Client: The target is a bacterial antibiotic biosynthesis monooxygenase: MHIVLVHARVKPEWIEDFKSACRDNAENSNHEAGVIKFDVVQQADDLTHFILIEMYKDENAAKDHKTTAHYLRWRDRVADMMAEPRQGIIFNEVYVRREDA

The starting minibinder is: SSALRAEMYARLKALLRRMRAAPGDQGLIAELRALIREAIRRFGARLSDAEVDRLVELGEKYTGTDDNIDNFIEFFLPQLQ

The two are predicted to dock like this:
């Protein structure tokens, strides 16, 4: 499993647009065969800070995600919304609950 | 132009990868500042000295992976139009 937590800090005037962009990207990303989980959360006491919780079968699945139309659309849409560059931090699995078939 | 963007993208990525290999190297940091200022001039943009300083600082922070290097460049170059 390849786990990336992506920290995003957005300009305050773009918060609602960023949420909209993230919903589109996350909904489509969860249909990718290599995506185990793709969730987006907002820090409750700092509304400008978001984490994209991205869990892939492997590194190649993460690379494939960056070639998709929904990722490229998201990347281009959010470029002007960012207060600073996004930071992806790679984590090791300790426990990840999976939906059983 | 798309050719200029591609040139500046490639040069920035190569330099940031070198900075990852030598954290805190003041010579490489100076090269980054110079490359950022070159990009600003060649795209016909204007950024203050404080904005350039911030970009250099952000570039130093985001060298840890190729993905974060790409994230920095994709933050910076669109600001130049």
């Amino acid at each position: 499993m390849h786990i990336v937590l992506v920290h995003a800090r957005v300009k305050p005037e773009w918060i609602e647009d960023f949420k909209s962009a993230c919903r589109d990207n996350a909904e489509n990303s969860n249909h990718e065969a290599g995506v185990i989980k793709f969730d987006v959360v907002q820090q409750a006491d700092d509304l400008t800070h978001f984490i994209l919780i991205e869990m892939y079968k492997d590194e190649n699945a993460a690379k494939d995600h960056k070639t998709t139309a929904h990722y490229l659309r998201w990347r281009d849409r959010v470029a002007d919304m960012m207060a600073e560059p996004r930071q992806g931090i790679i984590f090791n699995e300790v426990y990840v609950r999976r939906e059983d078939a | 132009s798309s050719a200029l963007r591609a040139e500046m993208y490639a040069r920035l990525k190569a330099l940031l990868r070198r900075m990852r290999a030598a954290p805190g190297d003041q010579g490489l940091i100076a090269e980054l500042r110079a490359l950022i200022r070159e990009a600003i001039r060649r795209f016909g943009a204007r950024l203050s000295d404080a904005e350039v300083d911030r970009l250099v600082e952000l570039g130093e922070k985001y060298t840890g992976t190729d993905d974060n290097i790409d994230n920095f460049i994709e933050f910076f170059l669109p600001q130049l139009q």

Where do they meet?

Consultant: The site spans the target's M82 to R86 loop, strand residues Q87, G88 and I90, and helix residues K66, R75, A79 and D80. Every structure and outcome here is computed, and none comes from measurement.

Client: The first round is F75L, in binder helix 4, where the ring lies against target M82, A83, E84 and P85. What happens?

Consultant: Predicted binding is far weaker, and the binder cannot be placed reliably. Leucine probably covers too little of the loop, so F75 stays.

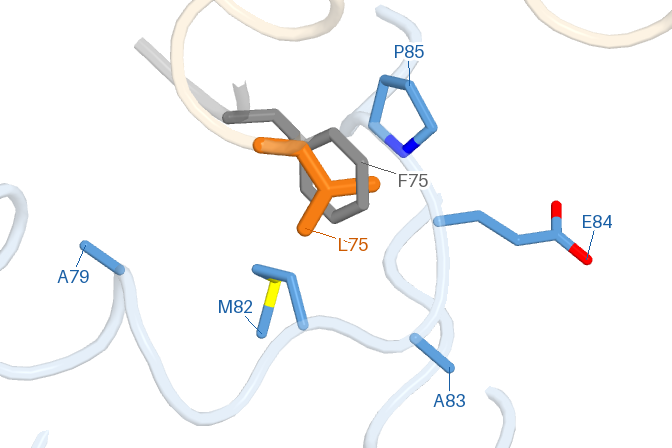
F75L is shown near target A79 and M82 to P85, with the old side chain gray, the new one orange and target residues blue. Dashes in these pictures mark polar contacts in a single prediction; the text counts only contacts that most of the models share.

Client: What about N68Y with F72L? In helix 4, N68 touches target Q87 and hydrogen-bonds to the G88 backbone, while F72 rests on target P85.

Consultant: Predicted affinity decreases sharply. No dependable bound arrangement emerges, and either swap could be responsible.

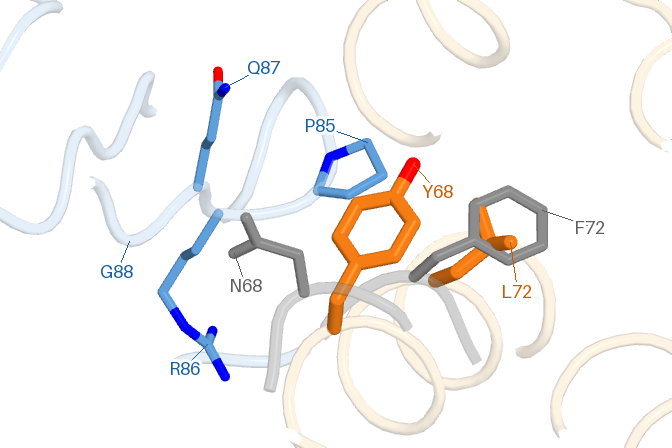
N68Y and F72L appear beside target P85 to G88.

Client: And F72W alone, enlarging the ring on target P85?

Consultant: Predicted binding is essentially unchanged. Tryptophan also meets P85, suggesting that either aromatic serves. The baseline keeps F72.

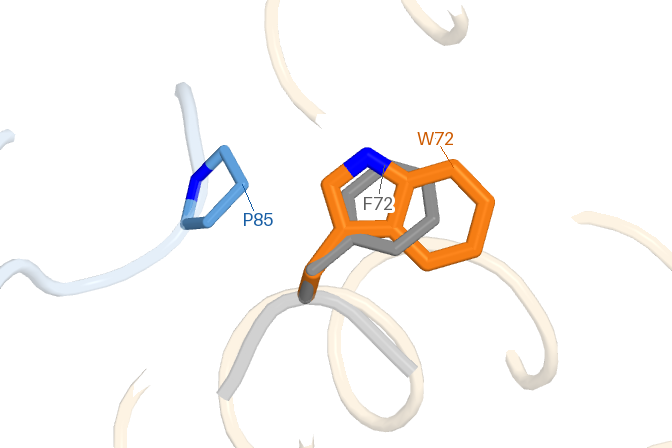
F72W is drawn with target P85.

Client: E74, in helix 4, forms salt bridges with target R75 and R86. How does E74R fare?

Consultant: Predicted affinity holds about level, so E74 stays. The arginine lies against target R75 despite their like charges, and the contacts don't explain why losing the bridges costs so little.

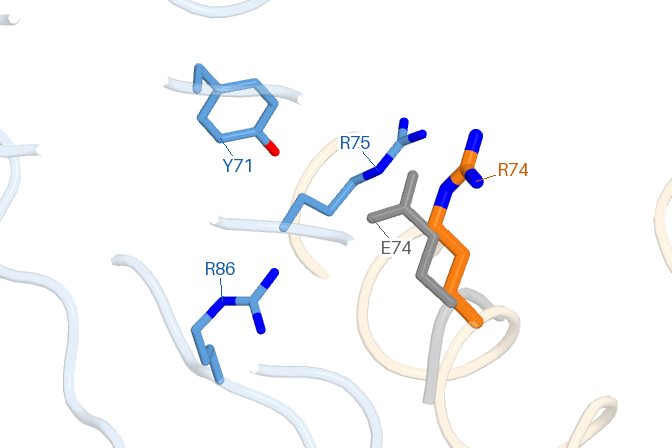
E74R appears with target Y71, R75 and R86.

Client: In helix 3, L58 contacts target P85 and K61 grazes target Q87. What do L58F and K61F do together?

Consultant: They leave predicted binding much the same, and neither is kept. F58 reaches target E84 and P85, F61 finds no lasting partner, and binder Y62 gains a backbone hydrogen bond to target Q87. Extra contacts need not bring a benefit.

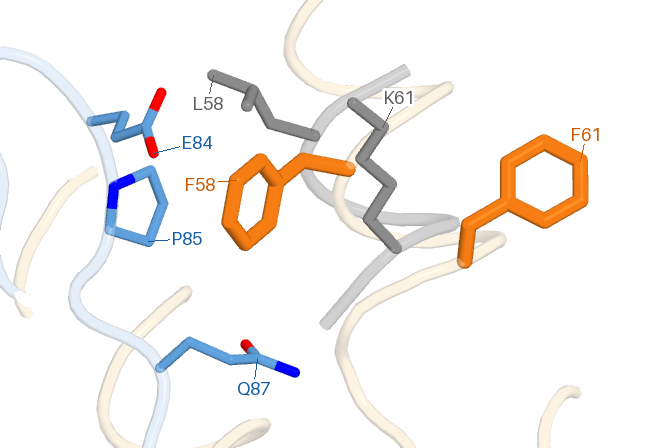
L58F and K61F are shown with target E84, P85 and Q87.

Client: What of G64D, at a binder loop position with no persistent target contact?

Consultant: Predicted affinity increases, and D64 enters the baseline. It has no stable contact either, so the interface offers no explanation. Aspartate might steady the loop, being less flexible than glycine.

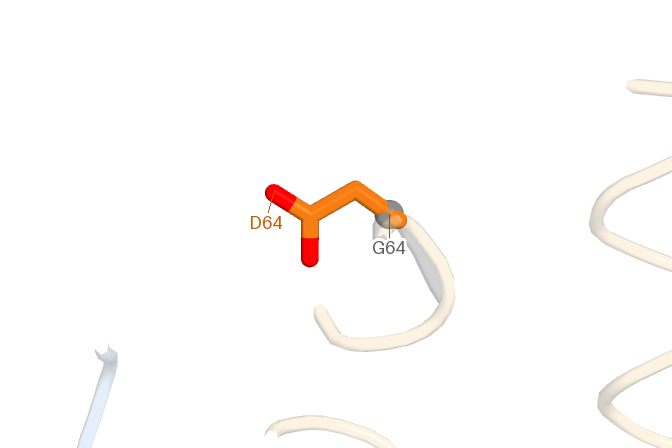
G64D is shown with no target residue close enough to draw.

Client: Suppose the ring lying across target M82 to P85 gains a hydroxyl, through F75Y?

Consultant: There is little change in predicted binding, and F75 remains. Tyrosine preserves those contacts and hydrogen-bonds to the target's A83 backbone, which may only repay the cost of taking the hydroxyl out of water.

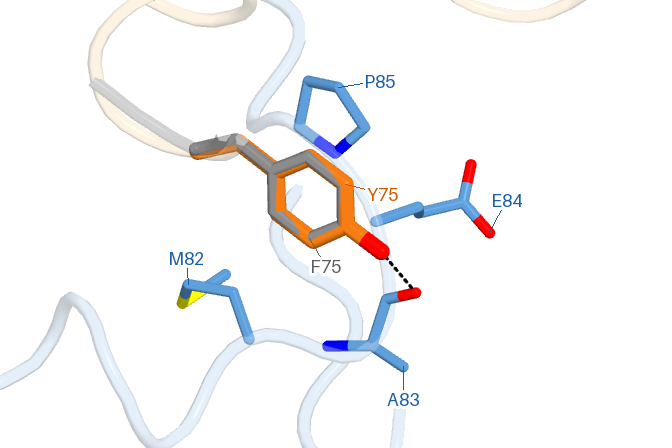
F75Y is drawn beside target M82 to P85.

Client: How about E74K, replacing the glutamate that bridges to target R75 and R86?

Consultant: Predicted binding becomes much weaker. Lysine puts positive charge near target R75, and binder N71 loses a hydrogen bond to target R86. Since arginine is tolerated on the earlier baseline, charge reversal alone seems insufficient; arginine's packing against R75 may compensate in a way lysine cannot.

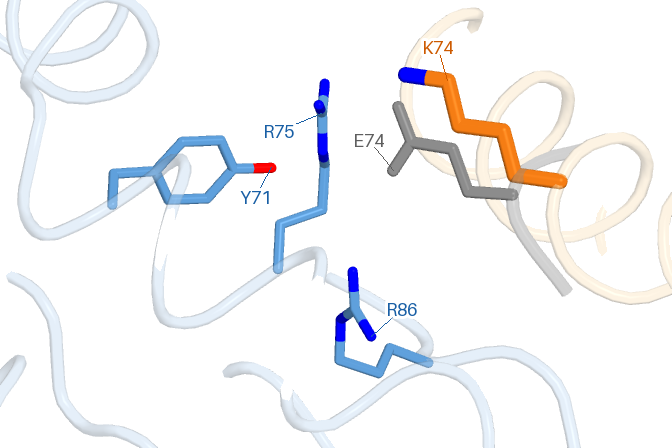
E74K appears near target Y71, R75 and R86.

Client: Binder K61 only brushes target E84 and Q87. Does K61M matter?

Consultant: Predicted affinity hardly moves, so the swap is dropped. Methionine makes no sustained contact, suggesting that the lysine side chain contributes little.

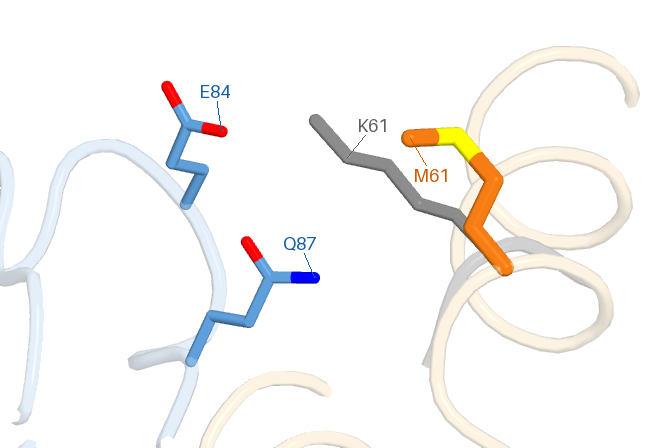
K61M is shown with target E84 and Q87.

Client: What about P78V, where the helix 4 proline just reaches target A79?

Consultant: Predicted binding is stronger, and V78 joins D64 in the baseline. Valine settles against target A79 and D80, although binder E74 loses its bridge to target R75. Closer packing may help, as may removing a proline from a helix.

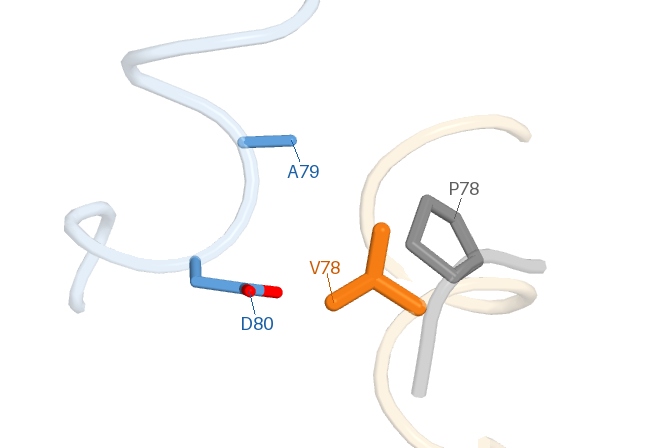
P78V is drawn with target A79 and D80.

Client: The next round pairs N71W with V78T. In helix 4, N71 lies against target R86 and hydrogen-bonds to its backbone, while V78 meets target A79 and D80. The result?

Consultant: A decrease in predicted affinity. W71 contacts target V6, R86 and Q87 and hydrogen-bonds to target Y71, but gives up the backbone bond. T78 only skims valine's partners, and binder Y62 loses its bond to the target's P85 backbone and its contact with R86. These losses plausibly outweigh the gains, though neither swap can be singled out.

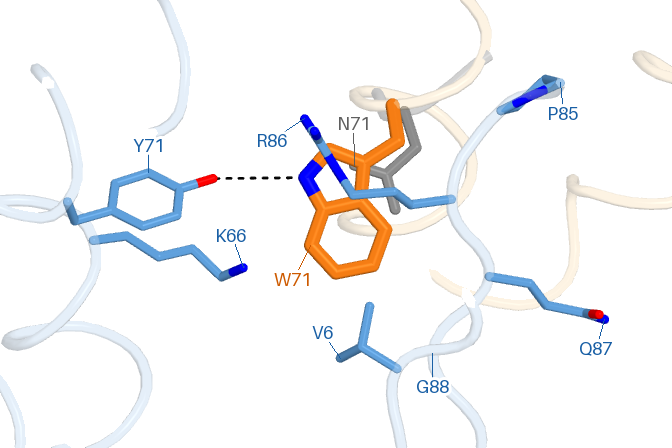
N71W appears among target V6, K66, Y71 and P85 to G88.

Client: And E60P with K61G, in helix 3? E60 has no regular target partner, and K61 lightly touches target Q87.

Consultant: Predicted affinity increases, and both are carried forward. G61 makes a backbone hydrogen bond to target Q87, while P60 stays unengaged. Binder L58 comes away from target P85, and Y62 from target R86. Proline and glycine both tend to disrupt helices, so together they may reshape this stretch to meet the target strand.

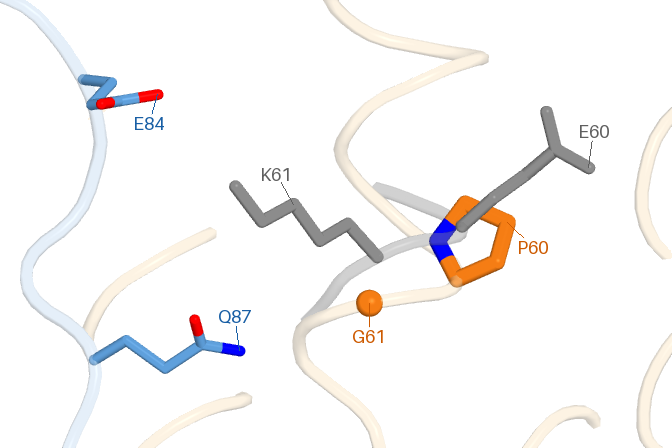
E60P and K61G are shown with target E84 and Q87.

Client: D67, in helix 4, has a salt bridge to target K66. What follows from D67H?

Consultant: Weaker predicted binding. Histidine touches and hydrogen-bonds to K66, but probably cannot replace a full negative charge. Binder N71 also loses a hydrogen bond to target R86, and V78 its contact with target D80.

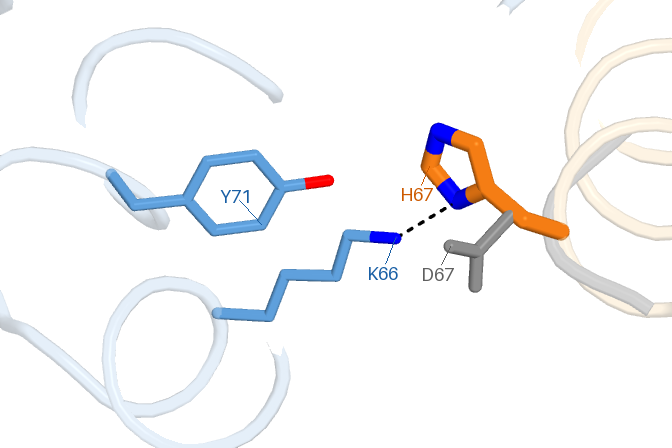
D67H is drawn beside target K66 and Y71.

Client: What if F72W comes with F75M, changing the rings on target P85 and on M82 to P85, respectively?

Consultant: The decrease in predicted affinity is large. W72 still meets target P85, but M75 reaches only E84 and P85, and binder V78 parts from target D80. Because F72W alone is neutral on an earlier baseline, losing the ring at 75 is the likelier cause.

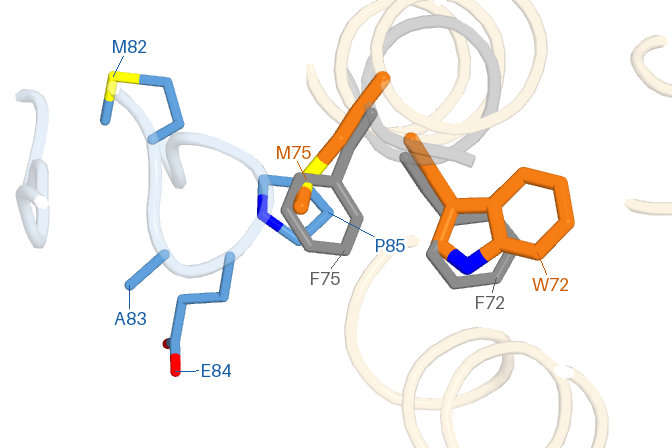
F72W and F75M appear with target M82 to P85.

Client: Y62, in helix 3, contacts target P85 and Q87 and hydrogen-bonds to the P85 backbone. How does Y62I do?

Consultant: Binding is predicted to be weaker. Isoleucine retains the packing, and binder L58 returns to target P85, but the tyrosine's hydrogen bond disappears, as does the one from binder G61 to target Q87. Packing alone apparently falls short here.

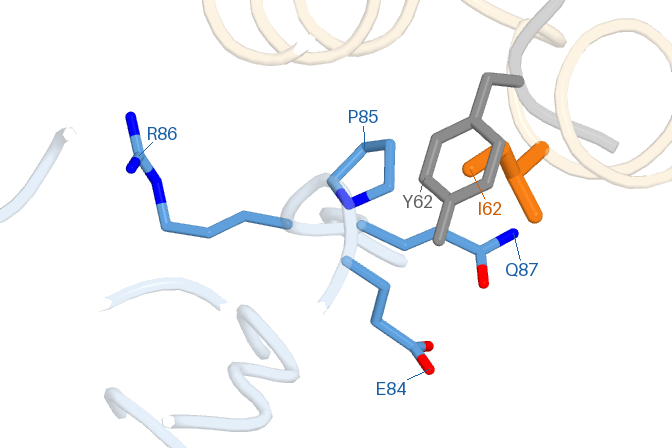
Y62I is shown near target E84 to Q87.

Client: And Y62R with F75Y, replacing that same tyrosine and the phenylalanine across target M82 to P85?

Consultant: Predicted affinity decreases. R62 keeps a bond to the target's P85 backbone and forms a salt bridge with E84, but the ring's packing goes, along with binder G61's bond to target Q87. Y75 again keeps the loop contacts and bonds to the target's A83 backbone. Its earlier neutrality points toward Y62R as the cause.

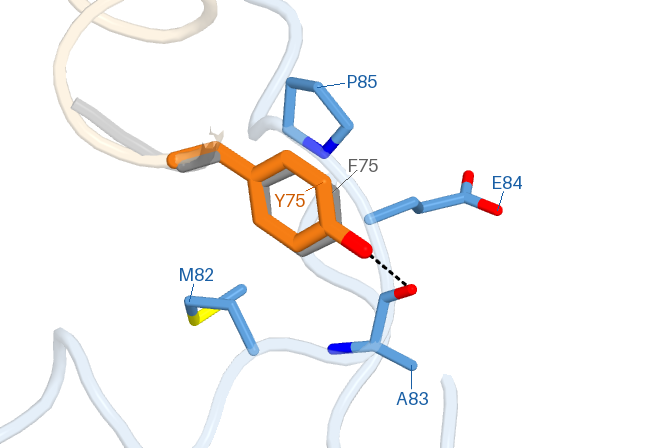
F75Y is drawn with target M82, A83, E84 and P85.

Client: What does S2A do, in helix 1, where serine has no consistent target contact?

Consultant: Predicted binding stays about the same, presumably because alanine doesn't engage the target either. The baseline keeps S2.

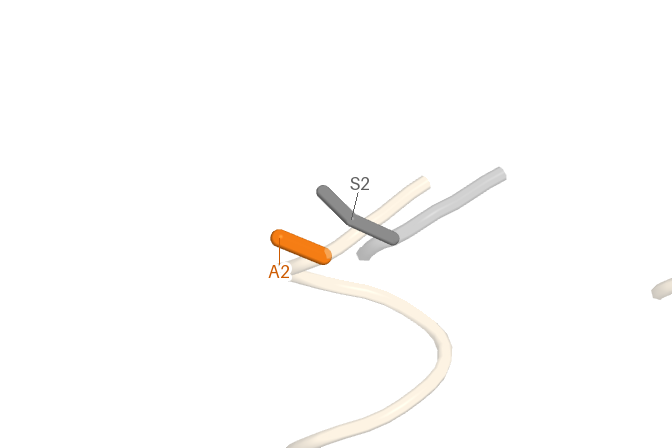
S2A is shown without target residues, as none lies close enough.

Client: Which design comes out best overall?

Consultant: The one carrying E60P, K61G, G64D and P78V, with a confidently modelled interface and far stronger predicted binding than the start: SSALRAEMYARLKALLRRMRAAPGDQGLIAELRALIREAIRRFGARLSDAEVDRLVELGPGYTDTDDNIDNFIEFFLVQLQ

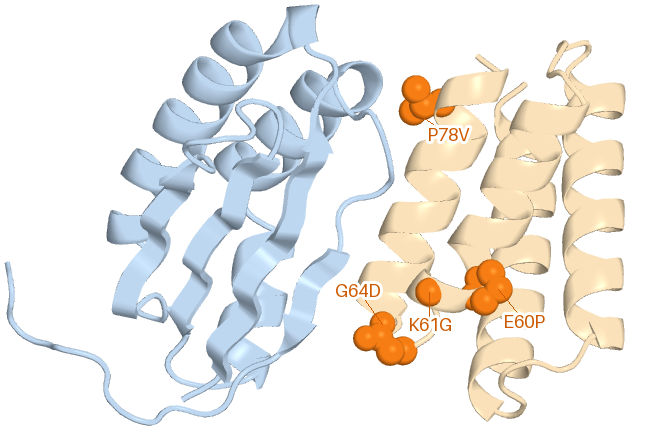
The whole final complex shows the target in pale blue, the binder in pale orange and side chains that differ from the start as orange spheres.

Client: So what does this target want from a binder?

Consultant: The predictions favor aromatic side chains around target P85: phenylalanine or tyrosine at binder position 75, phenylalanine or tryptophan at 72, and tyrosine at 62, which supplies both packing and a hydrogen bond.

They also favor hydrogen bonds along the target's loop and strand. Binder N71 and N68 reach the backbone of target R86 and G88, respectively, and G61, introduced together with P60, adds a backbone bond to target Q87.

Complementary charges surround this core: binder D67 pairs with target K66, E74 with target R86, and the untested R54 with target E84. A small hydrophobic valine at binder position 78 suits target A79 and D80, while aspartate at 64 seems to help indirectly.

The predictions argue against leucine or methionine at binder position 75, isoleucine and probably arginine at 62, histidine at 67 and lysine at 74. Bulky aromatics at 68 or 71 are also suspect, although each appears only alongside another swap.